Mutations in an antibody Fv directed at an Ada metal-binding domain-containing protein

The target was an Ada metal-binding domain-containing protein from Shinella.

Target sequence: MDNQDDDRLWTALTERDKGQDGVYAVASSGIYCRFGCPSRPPLRKNVRFYAAAAEASDAGYRACKRCKPDQPAARICQVRSKPDRF

Starting Fv, numbered sequentially along each chain: VH: QVQLQESGPGLVKPSETLSVTCTVSGGPIFVGRVSLGWIRQPPGKGLEWIGSIYKDGKTYYNPSLKSRVTISVDTSKNQFSLKLSSVTAADTAVYYCARAVRRNPDDGDSPKSISITHWGQGTLVTVSS VL: DIQMTQSPSTLSASVGDSVTITCRASQSISDYLAWYQQKPGKAPKLLIYKASSLQSGVPSRFSGSGSGTEFTLTISSLQPDDFATYYCQQTSSTIWTFGQGTKLEIK

Structure prediction before any mutation:
Amino acid sequence: MDNQDDDRLWTALTERDKGQDGVYAVASSGIYCRFGCPSRPPLRKNVRFYAAAAEASDAGYRACKRCKPDQPAARICQVRSKPDRF
Amino acid sequence: QVQLQESGPGLVKPSETLSVTCTVSGGPIFVGRVSLGWIRQPPGKGLEWIGSIYKDGKTYYNPSLKSRVTISVDTSKNQFSLKLSSVTAADTAVYYCARAVRRNPDDGDSPKSISITHWGQGTLVTVSS
Amino acid sequence: DIQMTQSPSTLSASVGDSVTITCRASQSISDYLAWYQQKPGKAPKLLIYKASSLQSGVPSRFSGSGSGTEFTLTISSLQPDDFATYYCQQTSSTIWTFGQGTKLEIK
């Protein structure tokens, strides 16, 4: 267990770093989120970090409905590829 | 990262109580929508569900075994246990602990879509005089 | 009381073949079915959940289909690693019910 990785990932959580790969999971709510989630940051003691959404899901957490970490980053791809003509 | 490991005596005499403990590491024993279960497999045979326990303490047991089975959880040790009383040679099997998750994120409170994402390695328990 | 019946009990095939294993439920279970793979001396491993959803890390040559009472697991382009025993499991109730297993053997 590497405390430096956890410290770095906690900083990414609190700074809402959308570029950070992986997800974080919150034991108190049973939810996992992408880094950059607009929800209020959890208490650090309740947080576990996972490399991928699938690992958090396998552990029993459910996807946050605000940041939708179980879905591709479709908004980023849509913004890059074409003008908004939905 | 979540891992399950069974422990307990590998040999039990007929009429005694079989006891197996599962230790969960790499995460909380309950989080989100998790249930814990015991499954056994007699040598050369198929899988048989023994019972399950949920976060609220409710237990569900295979009706063919229900009168002899107790499943319990010790959250302070991150462990859950199986006791099977009055064993016979028919209870000789590999015993697996299991941690299952509900995979229905869209329905919210539906109890369905449970699948076992983590299994222990299994421990053989032999019932022999 | 939901009973799960697998067929066939034993299946022989060669590397590169495609095979299908069937699981039938005694009453409708919607799509609440999982598939597991078990190799000798090892614990089962989850392959498919909710009838057709592929578990993370499982090769795409595995696929599941069906709903109601009839379900299939298909393995396309068999690899040596795929020769194992396969179990279905219904997950529509608080009772967990497994099929009796299908042993896939190398021809």
């Amino acid at each position: 267990m590497d405390n430096q990785d956890d410290d770095r990932l906690w900083t990414a959580l609190t700074e809402r770093d959308k570029g950070q790969d992986g997800v974080y999971a919150v034991a108190s709510s049973g939810i996992y989120c992408r880094f950059g989630c607009p929800s209020r940051p959890p208490l650090r003691k309740n947080v576990r970090f996972y490399a991928a959404a699938a690992e958090a899901s396998d552990a029993g957490y459910r996807a946050c409905k605000r940041c939708k970490p179980d879905q591709p980053a479709a908004r980023i791809c849509q913004v890059r590829s074409k003008p908004d003509r939905f | 990262q979540v891992q399950l490991q069974e422990s307990g005596p590998g040999l039990v005499k007929p009429s005694e109580t079989l006891s197996v403990t599962c230790t969960v590491s790499g995460g909380p024993i309950f989080v989100g929508r998790v249930s814990l279960g015991w499954i056994r497999q007699p040598p050369g045979k198929g899988l048989e569900w023994i019972g399950s326990i949920y976060k609220d303490g409710k237990t569900y047991y295979n009706p063919s075994l229900k009168s002899r089975v107790t499943i319990s959880v010790d959250t302070s040790k991150n462990q859950f246990s199986l006791k099977l009383s009055s064993v016979t040679a028919a209870d000789t099997a590999v015993y697996y602990c299991a941690r299952a998750v509900r995979r229905n994120p869209d329905d919210g409170d539906s109890p369905k879509s449970i699948s076992i994402t983590h299994w222990g390695q299994g421990t053989l328990v032999t019932v022999s005089s | 009381d939901i009973q799960m019946t697998q067929s066939p009990s034993t299946l022989s095939a060669s590397v590169g073949d495609s095979v299908t294993i069937t699981c039938r439920a005694s009453q409708s279970i919607s799509d609440y079915l999982a598939w597991y793979q078990q190799k000798p001396g090892k614990a089962p491993k989850l392959l498919i959940y909710k009838a057709s959803s592929l578990q993370s890390g499982v090769p795409s040559r595995f696929s599941g289909s069906g709903s109601g009472t009839e379900f299939t697991l298909t393995i396309s382009s068999l690899q040596p690693d795929d020769f194992a025993t396969y179990y279905c499991q219904q997950t529509s109730s608080t009772i967990w019910t497994f099929g009796q297993g299908t042993k896939l053997e190398i021809k």

All structures, and all judgments of whether a mutation strengthened, weakened or maintained binding, were computed rather than measured.

The first candidate, heavy-chain Val31Leu/light-chain Ser92Thr, was predicted to bind worse than the starting design, which remained the parent. Val31, in CDR-H1, had rested against target Ala27 and Tyr61, whereas Ser92 made no consistent contact. The candidate could not be placed reliably on the target. Leucine branches farther from the backbone than valine and may have fitted poorly, although the two mutations were not separated.

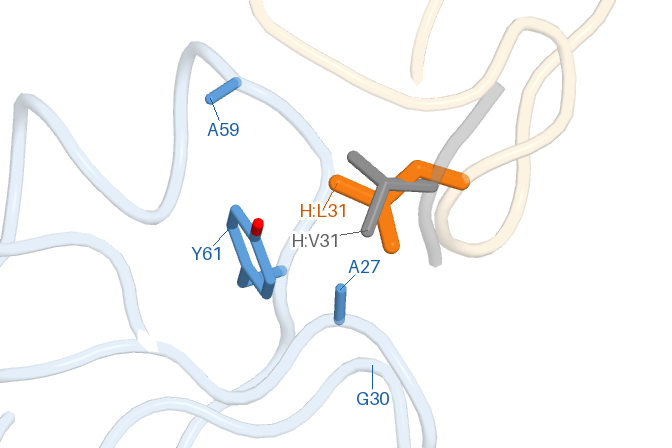
Heavy-chain Val31Leu near target Ala27, Gly30, Ala59 and Tyr61, with the old side chain gray, the new one orange and target residues blue. Each close-up shows one of several predicted models, with close polar atoms joined by dashes; the text follows the consensus of the predictions, so the two can differ.

Heavy-chain Arg99Ile/Val101His was also expected to hurt and was dropped. In the parent's CDR-H3, Arg99 hydrogen-bonded to the backbone of target Ala59, and Val101 lay against target Gly60. No dependable complex was obtained, but isoleucine cannot supply that side-chain bond, and histidine may have been too large or polar for the close approach to glycine.

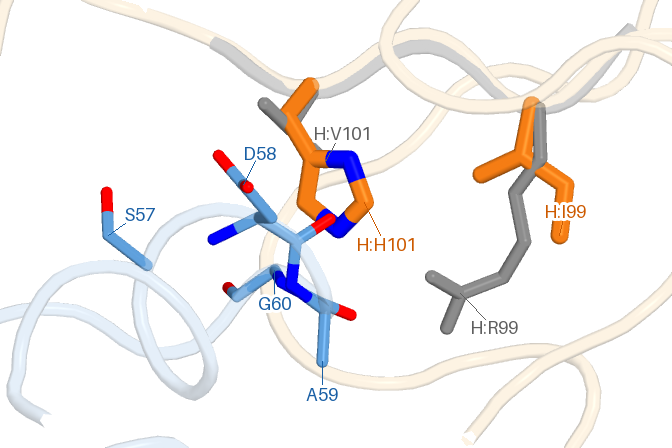
Heavy-chain Arg99Ile/Val101His, overlaid on the parent's pose, with target Ser57, Asp58, Ala59 and Gly60.

Heavy-chain Gly27Trp/light-chain Ser56Tyr gave a predicted loss, and the parent was kept. Gly27 had only grazed target Arg48, as Ser56 had target Ala54. With aromatic rings at both positions the binding mode became uncertain, perhaps because one or both lacked room.

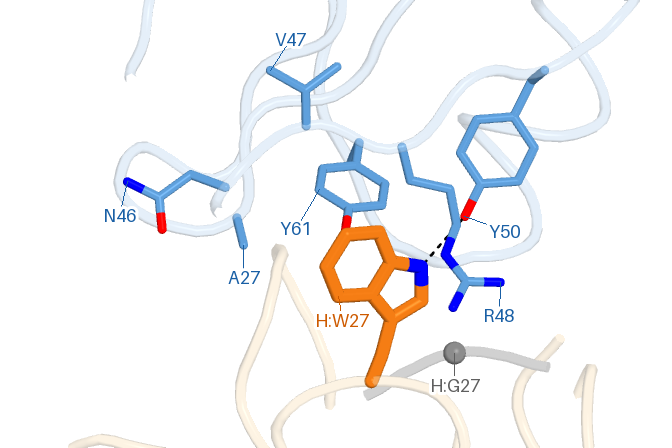
Heavy-chain Gly27Trp with target Ala27, Asn46, Val47, Arg48, Tyr50 and Tyr61.

Heavy-chain Arg102Trp/Thr117Val was predicted to bind better and became the parent. Thr117 had both leaned on Asp58, in a target helix, and hydrogen-bonded to its backbone. The similarly shaped valine kept only the packing, and heavy-chain His118 loosened its contact with the same aspartate. Neither arginine nor tryptophan at position 102 engaged the target consistently. The contacts thus did not explain the gain, though they suggested that the threonine hydroxyl was dispensable.

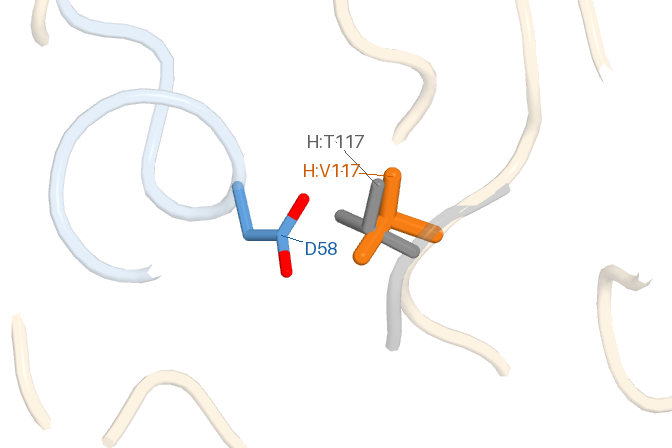
Heavy-chain Thr117Val beside target Asp58.

A predicted gain followed from heavy-chain Arg33Gln/Asp109Asn, and both mutations were carried forward. Arg33 had formed a backbone-to-backbone hydrogen bond with target Gly60, but its positive charge lay near that of target Arg62. Glutamine preserved the bond without the charge, plausibly relieving repulsion. Position 109 had no stable contact before or after, and its share of the gain was unknown.

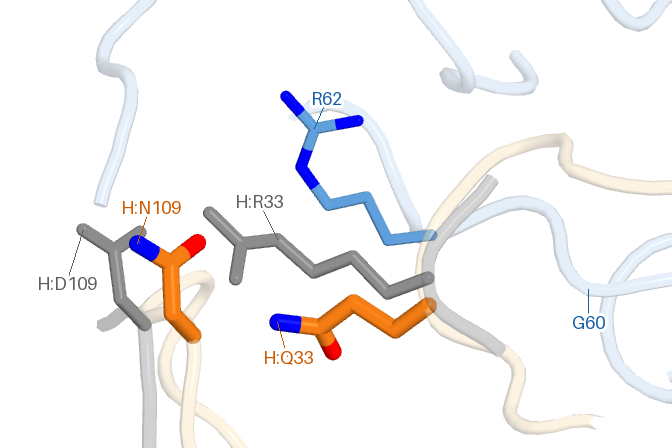
Heavy-chain Arg33Gln/Asp109Asn with target Gly60 and Arg62.

On its own, heavy-chain His118Met was predicted to be deleterious, so histidine was retained. Both side chains only brushed target Asp58 and Ala59, leaving the contacts uninformative. A polar imidazole may suit the surroundings of an aspartate better than a flexible, nonpolar methionine.

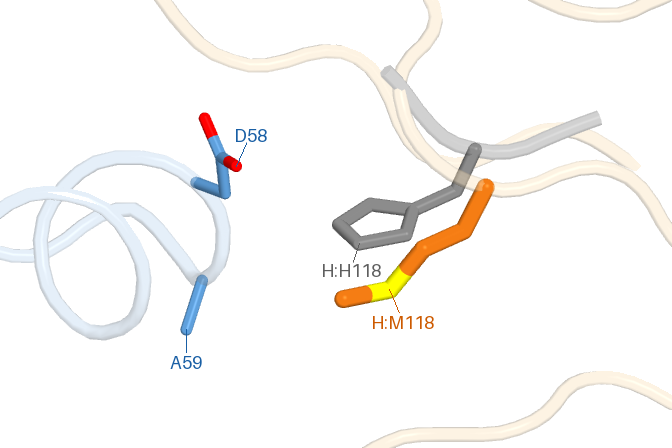
Heavy-chain His118Met near target Asp58 and Ala59.

Heavy-chain Gly32Asn/Pro111Asp/Ile114Leu was predicted to be beneficial and replaced the parent. Gly32 had made only slight contact with target Gly30 and Gly60. Asparagine hydrogen-bonded to the backbone of both and lay against target Gly30 and Arg62. Glycines leave their backbone accessible, which suits a short amide side chain. Positions 111 and 114 stayed out of regular contact, making Asn32 the likeliest contributor, although it was not tested alone.

Neighboring contacts shifted as well. Heavy-chain Val2 settled against target Ala59 and heavy-chain Pro28 against target Tyr61, while heavy-chain Val31 exchanged target Ala27 for Gly60. Heavy-chain Gln33 lost its backbone bond to target Gly60, and heavy-chain Val101 lost contact with target Asp58.

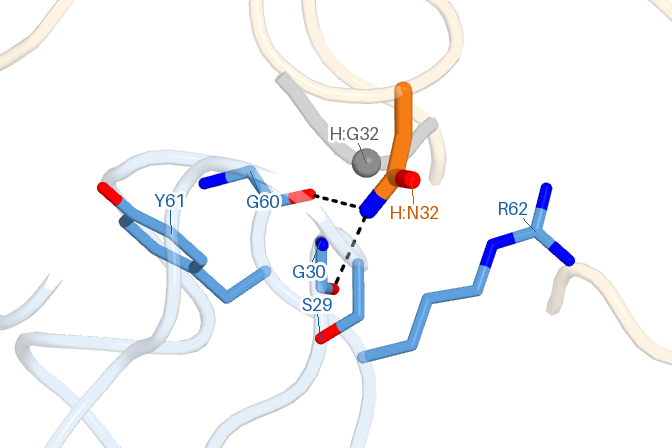
Heavy-chain Gly32Asn with target Ser29, Gly30, Gly60, Tyr61 and Arg62.

Heavy-chain Asn109Asp/light-chain Ser92Asp was predicted to be neutral and was not adopted. Asn109 had been at the fringe of target Arg62, and the restored aspartate formed a salt bridge with it. Light-chain position 92 remained uninvolved. A peripheral ion pair may gain little over the hydration its partners give up.

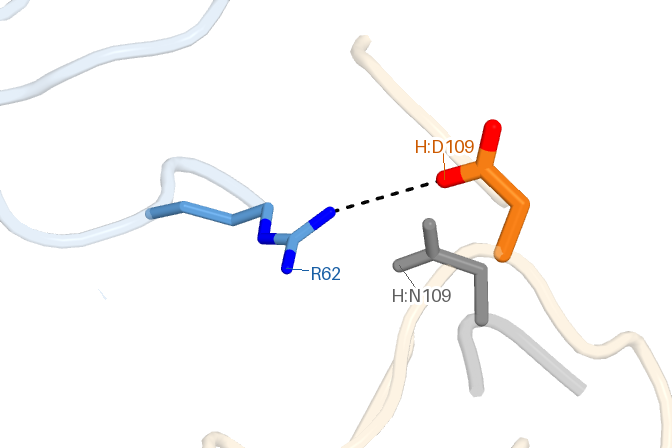
Heavy-chain Asn109Asp beside target Arg62.

Heavy-chain Val101Ile/Arg103Glu was predicted to bind far worse and was discarded. In the parent, Arg103 formed a salt bridge with target Asp58 and hydrogen-bonded to target Ser57, including its backbone, while Val101 rested on target Gly60. The candidate had no trustworthy placement. Glutamate would replace attraction to Asp58 with repulsion, the most plausible cause, though the larger isoleucine could have added to the loss.

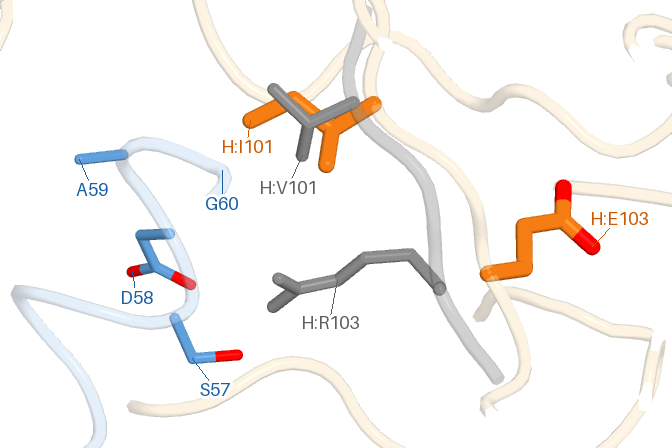
Heavy-chain Val101Ile/Arg103Glu, overlaid on the parent's pose, with target Ser57, Asp58, Ala59 and Gly60.

Heavy-chain Asn32Gly with light-chain Ser53Thr/Ile95Leu was predicted to be harmful, and the parent stood. Returning to glycine removed the hydrogen bonds to target Gly30 and Gly60 and left only glancing contact. Heavy-chain Pro28 also came away from target Tyr61, although heavy-chain Arg103 gained packing against target Asp58. Neither light-chain position engaged the target before or after, which strengthened the inference that Asn32 was useful.

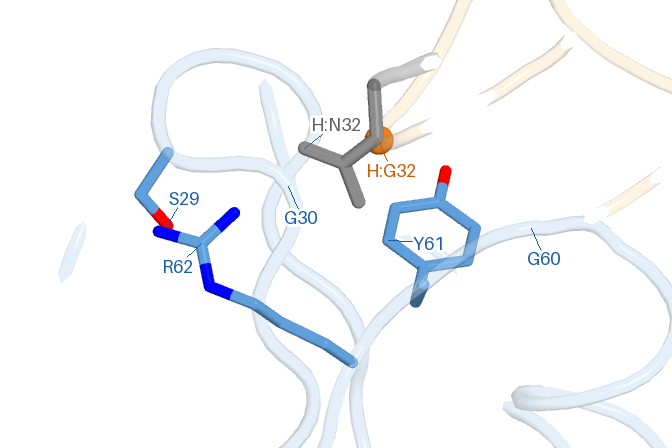
Heavy-chain Asn32Gly with target Ser29, Gly30, Gly60, Tyr61 and Arg62.

For heavy-chain Gly26Trp/Asn109Asp, predicted binding was essentially unchanged, and neither mutation was kept. Tryptophan, like glycine, merely skimmed target Arg48 and Tyr50, so its ring found no real packing partner. Asp109 made no persistent contact this time, suggesting that its salt bridge to target Arg62 was not a dependable feature.

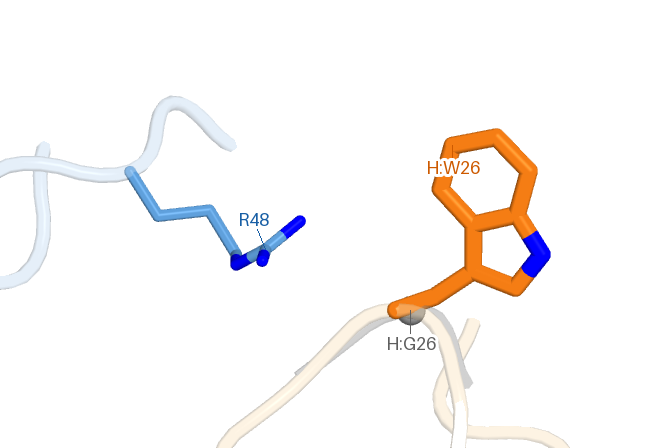
Heavy-chain Gly26Trp near target Arg48.

Heavy-chain Gly27Gln/Asn32Gln with light-chain Gln55Ala produced a large predicted loss and was set aside. Gly27 had sat loosely by target Arg48 and Tyr50, Asn32 had bonded to target Gly30 and Gly60, and Gln55, in CDR-L2, had hydrogen-bonded to target Asp58. The complex could not be modelled with confidence. Alanine cannot make the bond to Asp58, the longer amide at position 32 may have overshot its partners, and position 27 may need glycine's small size or flexibility. These effects could not be disentangled.

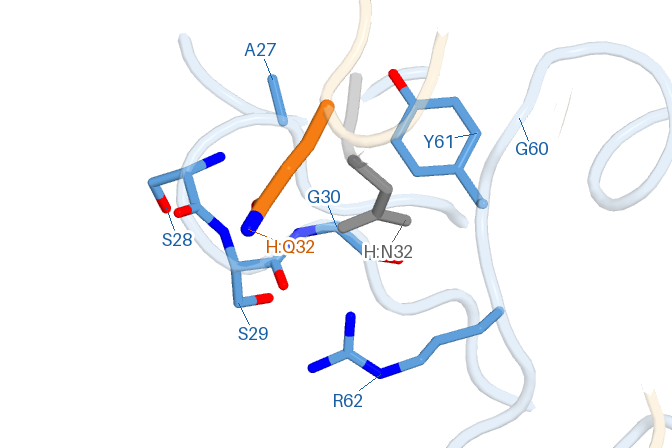
Heavy-chain Asn32Gln with target Ala27, Ser28, Ser29, Gly30, Gly60, Tyr61 and Arg62.

The single mutation heavy-chain Ile29Leu was expected to help and was incorporated into the parent. Neither residue contacted the target consistently. Elsewhere, heavy-chain His118 traded a hydrogen bond to the backbone of target Asp58 for packing against that residue. The benefit was presumably indirect, perhaps arising from how leucine supported CDR-H1.

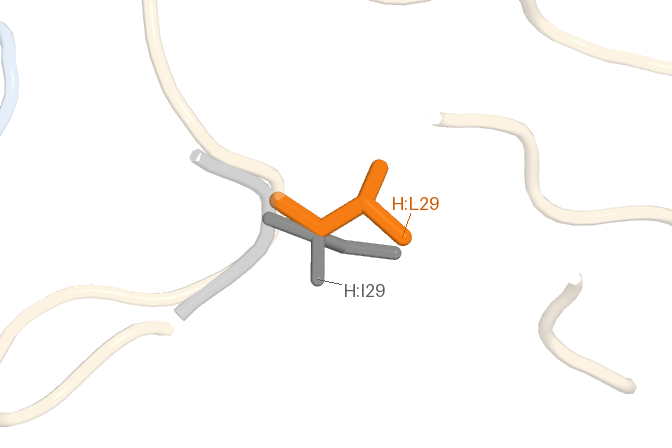
Heavy-chain Ile29Leu, with no target residue near enough to be drawn.

Heavy-chain Pro28Leu/Val117Phe was predicted to be strongly deleterious and was not retained. Pro28 had lain against target Tyr61, and Val117 against target Asp58. No reliable arrangement emerged for the candidate. Losing proline may have loosened CDR-H1, and phenylalanine may have crowded a site that had accommodated threonine and valine.

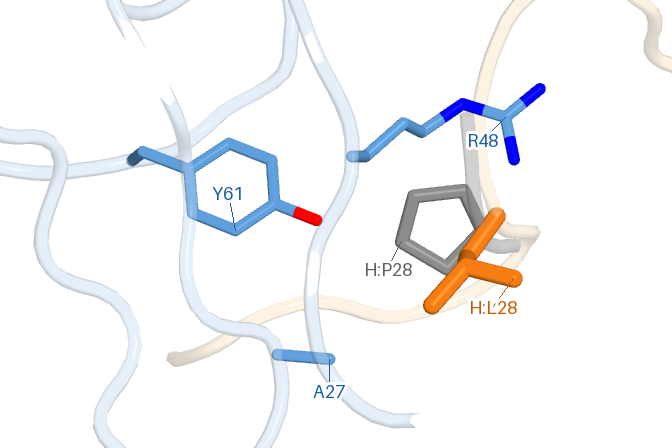
Heavy-chain Pro28Leu with target Ala27, Arg48 and Tyr61.

Heavy-chain Val31Ile/light-chain Ser53Asn was predicted to be harmless but offered no advantage, so the parent was unchanged. Isoleucine kept valine's contacts with target Gly60 and Tyr61 and also reached target Ala27 and Gly30, while heavy-chain Gln1 lost its contact with target Glu55. Light-chain position 53 still made no lasting contact. Isoleucine shares valine's branching at the beta carbon, which may explain why it was tolerated when the leucine candidate was not.

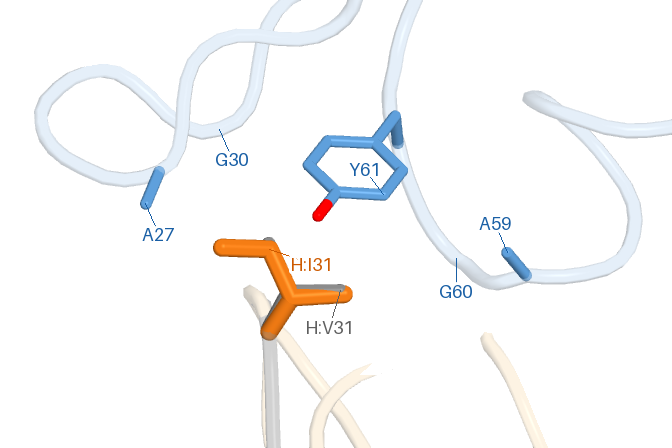
Heavy-chain Val31Ile with target Ala27, Gly30, Ala59, Gly60 and Tyr61.

Heavy-chain Val31Ala/light-chain Ser56Val was predicted to bind much worse and was dropped. Val31 had fitted against target Gly60 and Tyr61, and Ser56 had lightly touched target Ala54. The candidate's position on the target was unresolved. Alanine may have been too small to maintain the packing, but light-chain Ser56 had also been replaced in an earlier predicted loss and could equally have mattered.

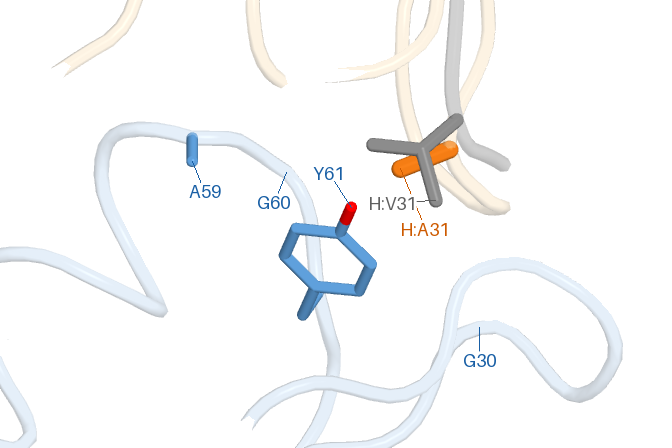
Heavy-chain Val31Ala with target Gly30, Ala59, Gly60 and Tyr61.

The best design overall carried heavy-chain Ile29Leu/Gly32Asn/Arg33Gln/Arg102Trp/Asp109Asn/Pro111Asp/Ile114Leu/Thr117Val and the original light chain. It was predicted to bind far better than the starting Fv, with moderate confidence in the modelled interface. In this model, heavy-chain Trp102 lay against target Arg62, and the backbone of heavy-chain Gly26 hydrogen-bonded to target Tyr50.

Final Fv: VH: QVQLQESGPGLVKPSETLSVTCTVSGGPLFVNQVSLGWIRQPPGKGLEWIGSIYKDGKTYYNPSLKSRVTISVDTSKNQFSLKLSSVTAADTAVYYCARAVWRNPDDGNSDKSLSIVHWGQGTLVTVSS VL: DIQMTQSPSTLSASVGDSVTITCRASQSISDYLAWYQQKPGKAPKLLIYKASSLQSGVPSRFSGSGSGTEFTLTISSLQPDDFATYYCQQTSSTIWTFGQGTKLEIK

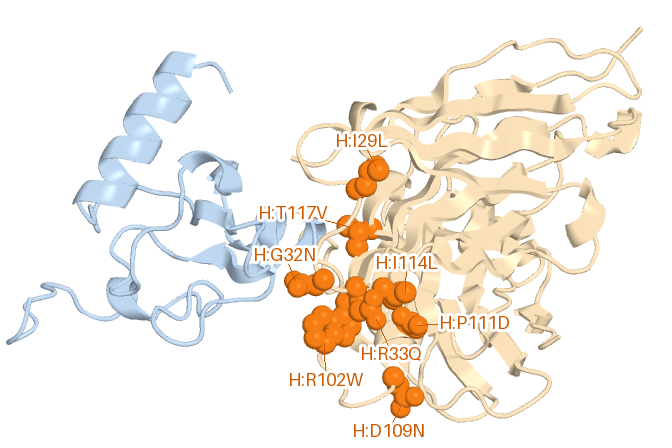
The final complex, with the target pale blue, the Fv pale orange and side chains that differ from the start as orange spheres.

Taken together, the predictions favored an interface centered on target Asp58 through Arg62, where a helix gives way to a loop, together with target Gly30. Asp58 was best served by a positive charge at heavy-chain Arg103, a hydrogen-bond donor at light-chain Gln55, and packing from heavy-chain His118 and the compact Val117. The target's accessible backbone suited polar side chains of the right reach, namely heavy-chain Arg99 for Ala59 and heavy-chain Asn32 for Gly30 and Gly60. Target Gly60 and Tyr61 favored modest nonpolar residues in the heavy chain: Pro28, Val101, and valine or isoleucine at position 31. Behind these contacts, leucine was preferred to isoleucine at heavy-chain position 29.

The predictions argued against a negative charge facing target Asp58, a positive one at heavy-chain position 33 near target Arg62, and methionine at heavy-chain position 118. They also discouraged replacing heavy-chain Gly27 or light-chain Ser56, or placing larger side chains at heavy-chain positions 101 and 117. Most of these preferences were inferred from combined mutations and so remained tentative. Extra peripheral contacts, even a salt bridge, did not necessarily bring a predicted gain.